Designing an antibody Fv against a DUF1902 protein

This site on a DUF1902 domain-containing protein from Eubacteriales sets oily side chains beside charged and polar ones. An antibody must cover the oily surfaces without stranding the polar groups that lose their water as it does so. Every structure and outcome here is computed, and none is measured.

Target: MKYVVFSCETADPEQEIGCTYGIYAENLRISDITSIREEAEELAALLNRMEVSPIHFRDVVEDFVEEKSSL

Starting design: VH: EVQLVESGGGLVQPGGSLRLSCAASGFTLNNYFIHWVRQAPGKGLEWVASIFNNGGLTSYADSVKGRFTISADTSKNTAYLQMNSLRAEDTAVYYCARAEDNRSDRWEENVELYFSYWGQGTLVTVSS VL: DIQMTQSPSSLSASVGDRVTITCRASQSINNNLAWYQQKPGKAPKLLIYSASSLQSGVPSRFSGSRSGTDFTLTISSLQPEDFATYYCQQYSVYPLTFGQGTKVEIK

Backbone model:
Amino acid sequence: MKYVVFSCETADPEQEIGCTYGIYAENLRISDITSIREEAEELAALLNRMEVSPIHFRDVVEDFVEEKSSL
Amino acid sequence: EVQLVESGGGLVQPGGSLRLSCAASGFTLNNYFIHWVRQAPGKGLEWVASIFNNGGLTSYADSVKGRFTISADTSKNTAYLQMNSLRAEDTAVYYCARAEDNRSDRWEENVELYFSYWGQGTLVTVSS
Amino acid sequence: DIQMTQSPSSLSASVGDRVTITCRASQSINNNLAWYQQKPGKAPKLLIYSASSLQSGVPSRFSGSRSGTDFTLTISSLQPEDFATYYCQQYSVYPLTFGQGTKVEIK
């Protein structure tokens, strides 16, 4: 399974304040994970290194988001 | 205007190789899933392969794994299907298609992989 | 893999008839189903996505519905230009799979 970062292209074209980043995994995705590209790349690297199963994709992302927000 | 134009089809002997091209215009290919779907003469539709080129995410049907390679060249806005070790059962019209991705929820959802844009197809005939 | 069983394989109908084509998924696919129309020598054309959403530019006589894993394409009043083969396609999981097709012939 390969996890790939993508940027949010749904930002308001009139007032784009910033970009958010999500991750694709085959036919699954999670959007708007973080506004920091480096964090999304770090998460994708973790998912790929650990060979995370698709059934655990959401759980790993949720743990990552919770960890970053508690720091 | 979104357009997809396939080329590279032809007659080839079993065991041979061909490379198909899917030239895209009206959109940035790298931002979309691109698929190859084939149709044997008088038969139904069969999905073959997909690519999301922003990071090289690829998938293949079991019938073509190890023989076909999907790729893309961002500078040419073109996707490719390299077909090796061709067999008679690979004889088909090959379409490229763009999948849509309608984002409706933040958390884990299926990518919307229905095909609103199709090329006109290119015929591959594998025959002795 | 998800098998899509489409019925009938073919049908003949008169202009003005109500035509119903069904597609059954071998497991749950939620609303991740599309319907295509294909005329001889042409690429498929998207009619319906998300089980029941009508694609832009498609006549309103086409509609889609879902009941569990059973999906239905309905043509409310068949027109001469509706002579074609129709396919369903699931996009819930890879591999993406199509029904075997339903050929609609105008009597």

Numbering is sequential along each chain, and binder residues are marked heavy or light. At the start, heavy CDR-H3 runs along target N27 to D32, while CDR-H1 and CDR-H2 meet target V4, F6 and Y24. Each trial is compared with the parent, the best design so far, which stays in place unless a replacement is stated.

Trial 1. What happens with heavy E108L in CDR-H3 and light S92D in CDR-L3? Result: The pair is predicted to impair binding. In the parent, heavy E108 rests against target I30, and light S92 makes a backbone hydrogen bond with target N27. The variant has no reliable pose, so contacts cannot explain the loss.

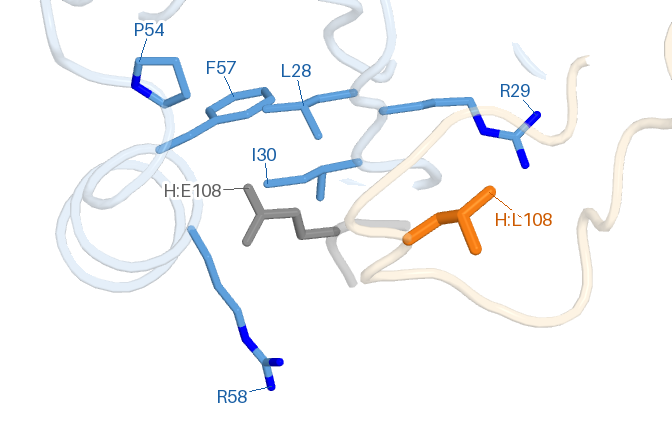
Heavy E108L near target I30, F57 and R58, with the old side chain gray, the new one orange and target residues blue. Here and below, any dashes link polar atoms that lie close in one sampled model; a bond that most other predictions lack is treated as absent in the text.

Trial 2. What about heavy W107V and E108L, neighbours in CDR-H3? Result: These are predicted to improve binding, and the variant becomes the parent. Heavy W107 lies against target I30, R58, V61 and E62, whereas valine only grazes the target. Heavy L108 extends the glutamate's contact with target I30 to F57 and R58. Leucine probably suits this largely oily patch better than a carboxylate, though the two changes share the credit.

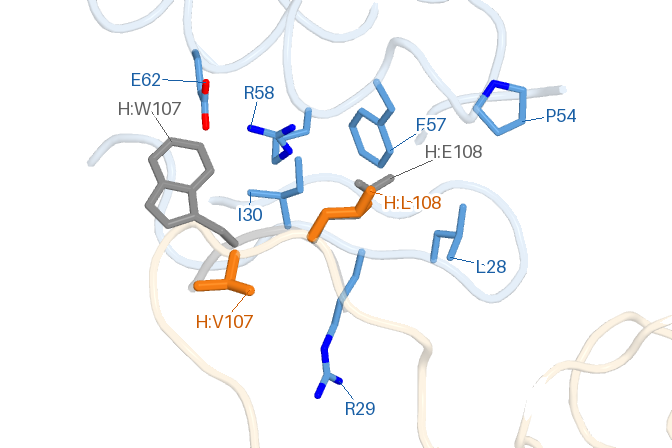
Heavy W107V and E108L with target I30, F57, R58 and E62.

Trial 3. How do heavy D105G and N110R in CDR-H3 fare with light N32Y in CDR-L1 and Y91H in CDR-L3? Result: The set is predicted to improve binding greatly, and all four changes carry forward. Glycine removes an acid that sits close to target D32, plausibly relieving repulsion. Heavy R110 leans on target L28, which the asparagine only brushes, and heavy N54 gains a hydrogen bond to target S7. Neither light position holds a steady contact before or after.

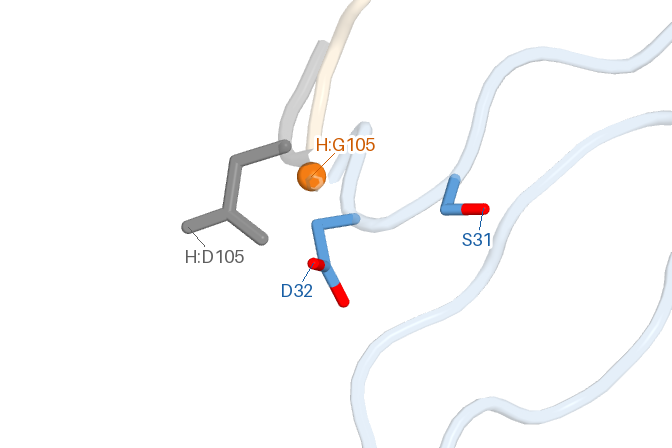
Heavy D105G beside target S31 and D32.

Trial 4. What follows from heavy V107M, E109Y and V111L in CDR-H3? Result: Together they are predicted to impair binding severely, and no dependable pose emerges. In the parent, heavy V107 hardly reaches the target, but heavy E109 and V111 pair backbone to backbone with target R29 and N27. Tyrosine cannot make the glutamate's salt bridge to target R29, one possible cost.

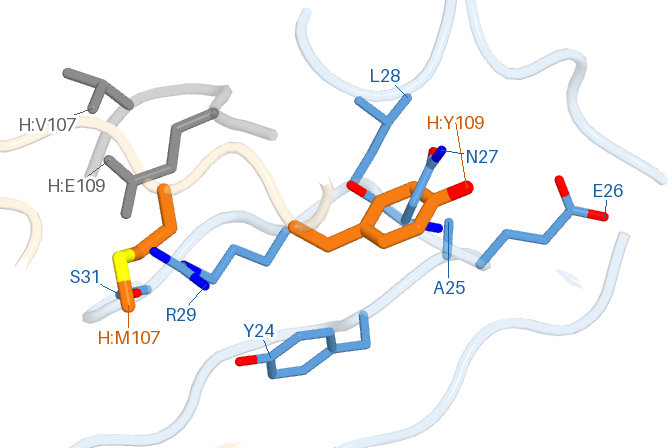
Heavy E109Y and V107M, overlaid on the parent's pose, near target N27, R29 and S31.

Trial 5. What do heavy D101E, R106P and R110E do in CDR-H3? Result: They are predicted to impair binding sharply. The parent's heavy D101 forms a salt bridge with target R29, heavy R106 covers target D32, I33 and V65, and heavy R110 meets target L28. The new pose is uncertain, but proline restricts the loop, and losing both arginines makes it more negative against an acidic protein.

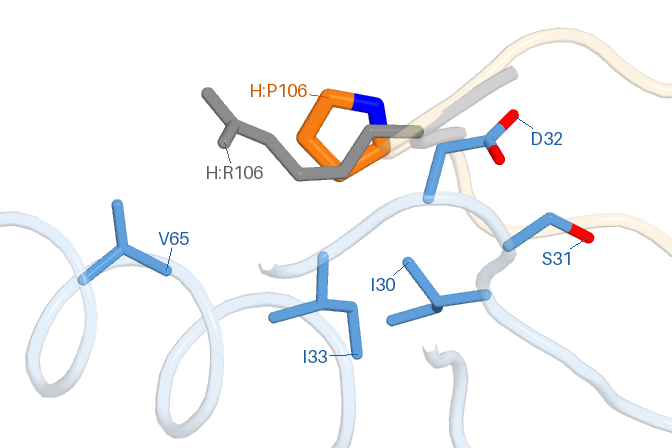
Heavy R106P with target D32, I33 and V65.

Trial 6. What comes of heavy F33H in CDR-H1 with light S92D? Result: Predicted binding is essentially unchanged. Histidine keeps the phenylalanine's ring contact with target Y24 and adds a hydrogen bond to it. Light D92 retains the backbone hydrogen bond with target N27. The extra bond brings the pair no evident net gain.

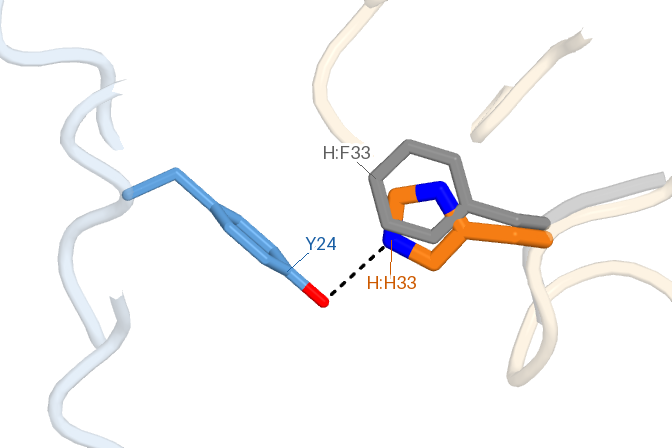
Heavy F33H beside target Y24.

Trial 7. How does the design respond to heavy L57W in CDR-H2 plus heavy R103Y, G105Y and L108V in CDR-H3? Result: The combination is predicted to impair binding greatly. In the parent, heavy L57 touches target V4 and Y24, heavy R103 spans target F6, R29 and S31, and heavy G105 skims target D32. Three new aromatic side chains may crowd these places, and valine may fall short of target F57, but no trustworthy pose is available to check.

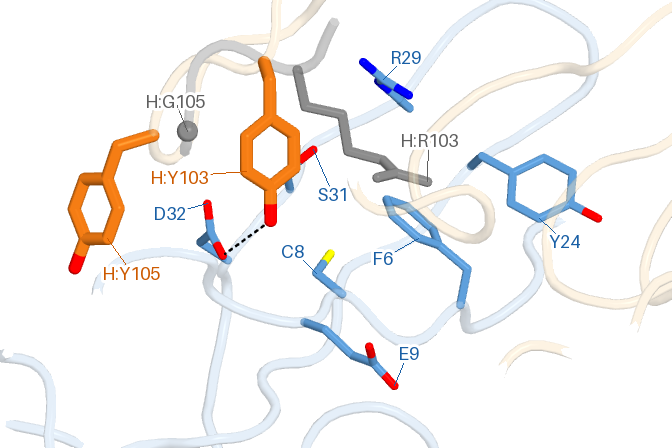
Heavy R103Y and G105Y near target F6, R29, S31 and D32.

Trial 8. What about heavy V107W and E112K in CDR-H3, with light H91Y and V93N in CDR-L3? Result: These four are predicted to impair binding heavily. The restored tryptophan does not regain its original contacts, and light position 91 still has no steady partner. Heavy K112 puts positive charge near target R29, a likely repulsion, while heavy R103 slips off target F6 and R29. A new hydrogen bond from light N93 to target N27 does not compensate.

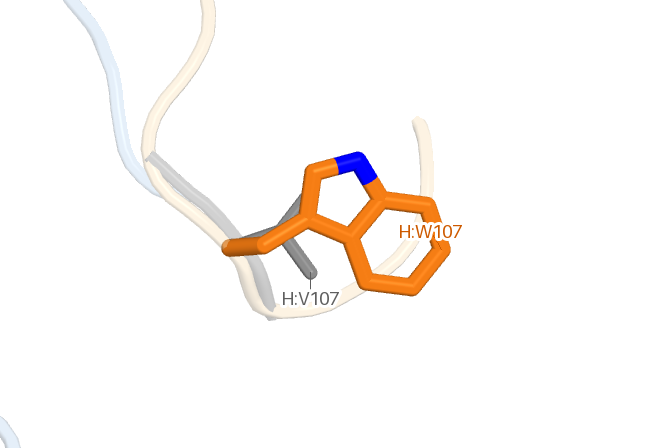
Heavy V107W, with no target residue close enough to draw.

Trial 9. What is the effect of heavy F33R in CDR-H1 with heavy D101G and R106G in CDR-H3? Result: The trio is predicted to impair binding severely, leaving no credible pose. It removes the ring against target Y24, an acid paired with target R29, and the long side chain over target D32, I33 and V65. Two glycines may also loosen the loop.

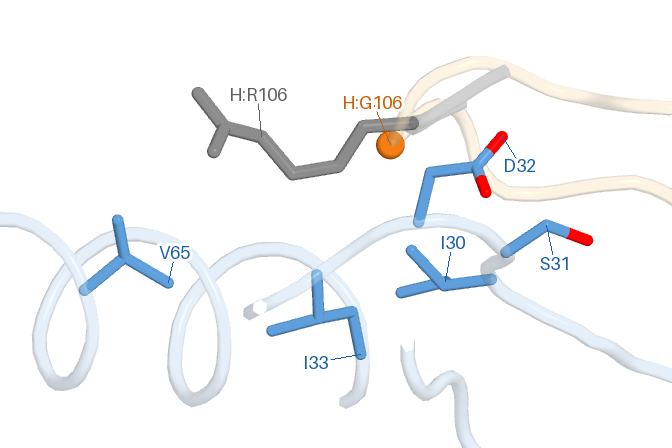
Heavy R106G near target D32, I33 and V65.

Trial 10. How do heavy N54S in CDR-H2 and heavy E109D and R110A in CDR-H3 fare? Result: The model predicts that they impair binding greatly. Serine loses the asparagine's hydrogen bonds to target S7 and its contact with target F6, and alanine barely reaches target L28. Heavy D109 keeps the glutamate's contacts, while heavy E112 replaces D101 as another salt-bridge partner of target R29. The shortening at heavy 54 and 110 therefore looks the likelier cause.

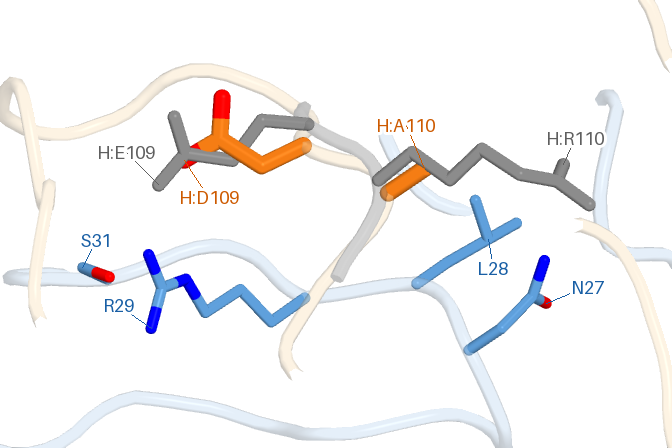
Heavy E109D and R110A with target N27, L28 and R29.

Trial 11. What happens with heavy F33L in CDR-H1 and heavy R110L and V111I in CDR-H3? Result: They are predicted to impair binding. Heavy L33 loses steady contact with target Y24, suggesting that a flat ring fits there better. Heavy position 110 shifts from target L28 to N27. Heavy I111 keeps the valine's contacts and adds target R29, without rescuing the set.

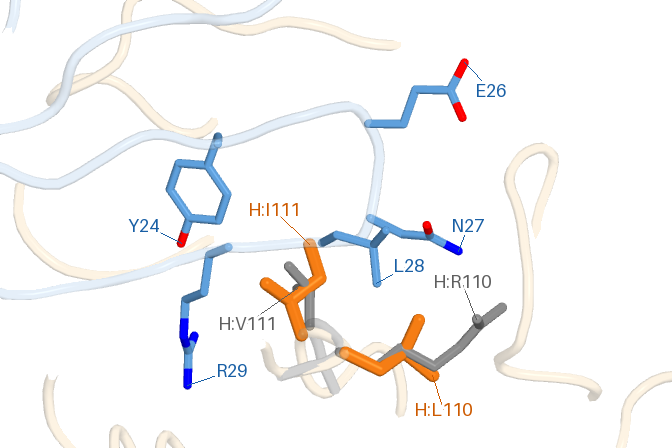
Heavy V111I and R110L with target Y24, N27, L28 and R29.

Trial 12. What follows from heavy F52W and L57I in CDR-H2 with heavy L108S and R110K in CDR-H3? Result: This set is predicted to impair binding sharply. The parent's heavy F52 and L57 together cover target V4, F6 and Y24, and heavy R110 meets target L28. Serine offers little to the target I30 and F57 patch that heavy L108 fills. With the pose unresolved, blame cannot be assigned.

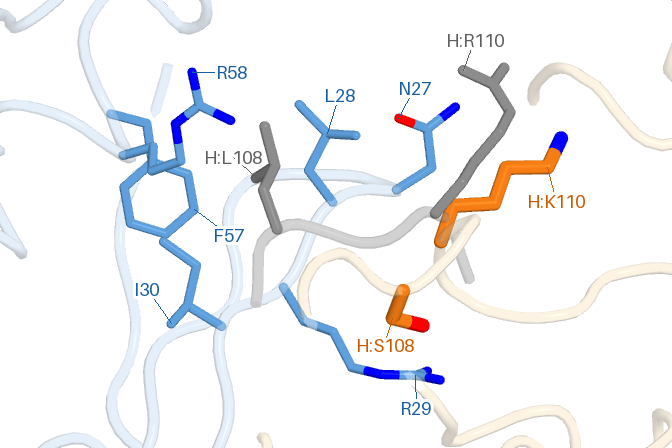
Heavy L108S and R110K, overlaid on the parent's pose, near target L28, I30 and F57.

Trial 13. What about heavy F33H in CDR-H1, heavy A99S in CDR-H3 and light V93A in CDR-L3? Result: The three are predicted to improve binding and pass into the new parent. Histidine stays against target Y24, heavy S99 has no steady contact, and light A93 just brushes target N27. Nearby, heavy R103 gains target C8, heavy R110 hydrogen-bonds to target N27, and heavy V111 reaches target R29. The benefit may be indirect, through a better seated loop.

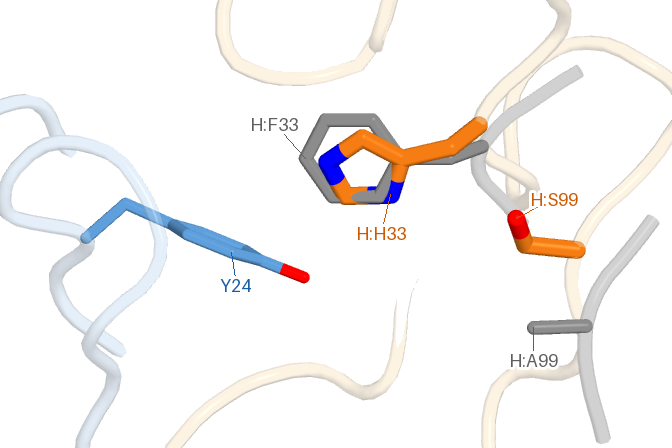
Heavy F33H and A99S with target Y24.

Trial 14. What do heavy N31Q in CDR-H1, G55D in CDR-H2 and E109L in CDR-H3 do alongside light S92N? Result: They are predicted to impair binding greatly, with no convincing pose. In the parent, heavy N31 and G55 only skim the target, and light S92 bonds with target N27. Leucine at heavy 109 cannot form the salt bridge to target R29, echoing trial 4.

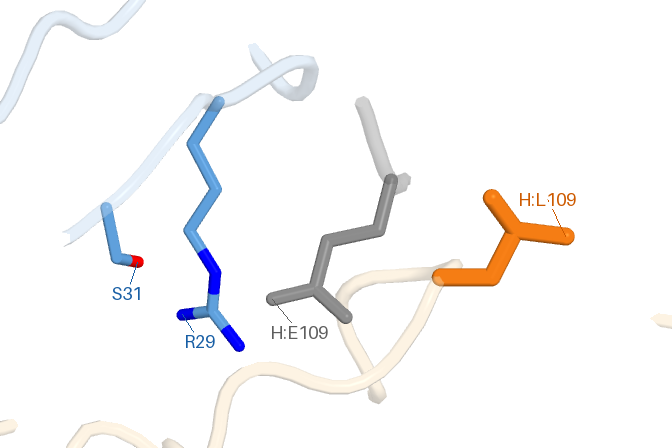
Heavy E109L, overlaid on the parent's pose, beside target R29 and S31.

Trial 15. How do heavy N54E and L57W in CDR-H2 combine with heavy R103K in CDR-H3? Result: Together they are predicted to impair binding heavily. Glutamate gives up the asparagine's hold on target F6 and S7. Tryptophan keeps target Y24 but trades V4 for E26. Lysine, lacking arginine's flat end, loses close contact with target F6, C8 and R29. The grip around target F6 appears to open.

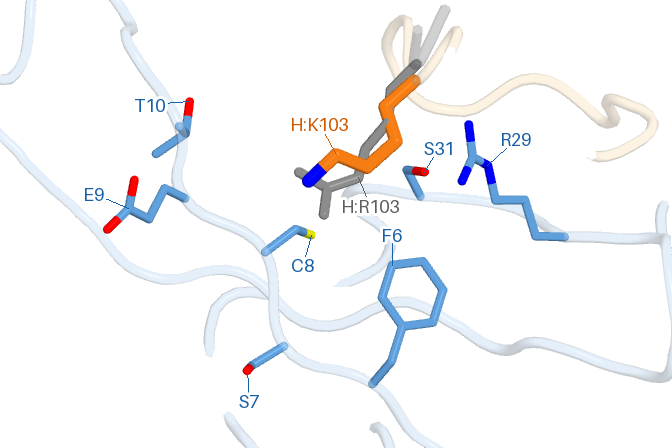
Heavy R103K near target F6, C8, E9 and R29.

Trial 16. What comes of heavy R103Q and G105R in CDR-H3? Result: The pair is predicted to impair binding severely. Glutamine hydrogen-bonds to target S31 but leaves target F6 and C8. Heavy R105 forms a salt bridge with target D32, while heavy R106 exchanges packing on target I33 and V65 for backbone hydrogen bonds. The new polar contacts apparently cannot repay the lost nonpolar ones.

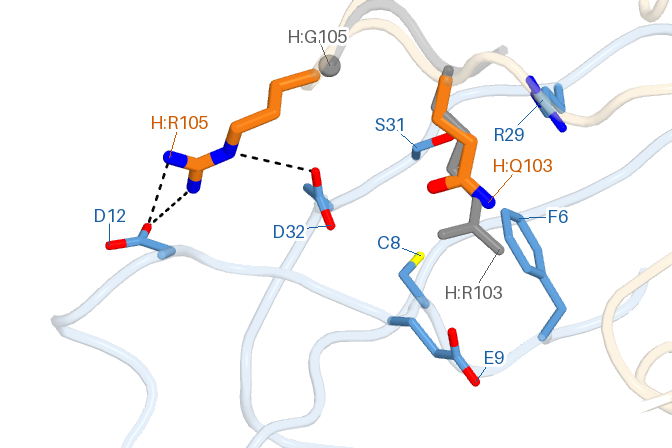
Heavy R103Q and G105R with target F6, C8, S31 and D32.

Trial 17. What happens with heavy N102E, E109W and V111D in CDR-H3? Result: These changes are predicted to impair binding greatly. Heavy E102 loses the asparagine's backbone hydrogen bond with target R29. Heavy 109 and 111 keep their backbone pairing, but the salt bridge to target R29 moves from 109 to 111, which stops packing against target Y24 and N27. Heavy H33 and N54 also lose target Y24 and S7, so an acid seems to need the right position.

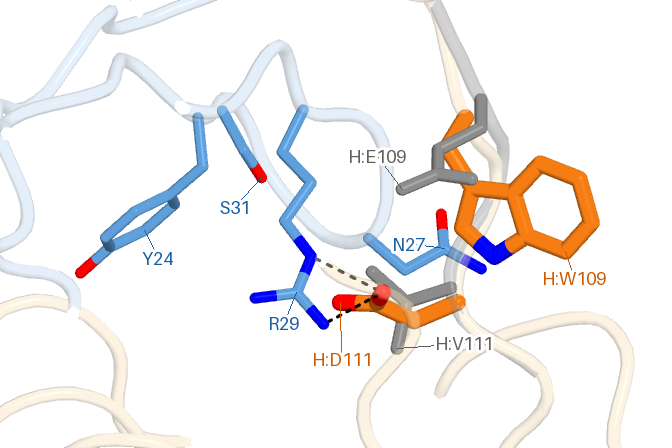
Heavy V111D and E109W with target Y24, N27 and R29.

The best design comes from trial 13, with a confidently modelled interface and much better predicted binding than the start. It carries heavy F33H, A99S, D105G, W107V, E108L and N110R, plus light N32Y, Y91H and V93A.

Final design: VH: EVQLVESGGGLVQPGGSLRLSCAASGFTLNNYHIHWVRQAPGKGLEWVASIFNNGGLTSYADSVKGRFTISADTSKNTAYLQMNSLRAEDTAVYYCARSEDNRSGRVLERVELYFSYWGQGTLVTVSS VL: DIQMTQSPSSLSASVGDRVTITCRASQSINNYLAWYQQKPGKAPKLLIYSASSLQSGVPSRFSGSRSGTDFTLTISSLQPEDFATYYCQQHSAYPLTFGQGTKVEIK

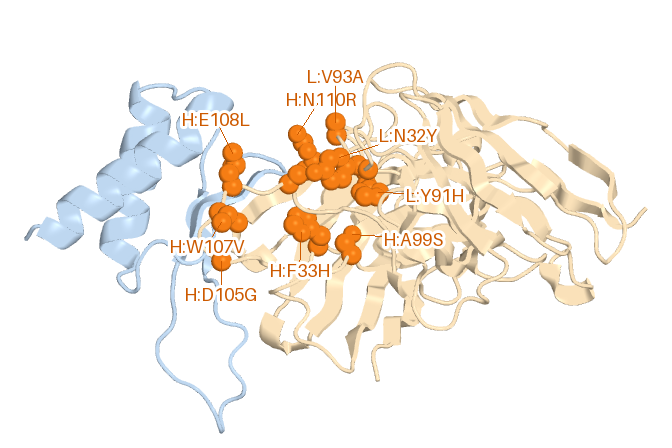
The final complex, with the target pale blue, the binder pale orange and side chains that differ from the start as orange spheres.

No change is tested alone, so each preference is an inference. The predictions favor a CDR-H3 that pairs its backbone with target N27 and R29, with acids at heavy 101 and 109 facing target R29 and a branched nonpolar residue at heavy 111 against target Y24. They favor leucine at heavy 108 for target I30 and F57, and arginines at heavy 103, 106 and 110 that lie across target F6, I33 and L28 respectively. Outside that loop, they favor rings at heavy 33 and 52 and leucine at heavy 57 around target Y24, with asparagine at heavy 54 for target S7. Small residues appear to suit heavy 105 and 107. The predictions argue against an acid at heavy 105 beside target D32, a base at heavy 112 beside target R29, and polar bonds gained at the expense of close packing.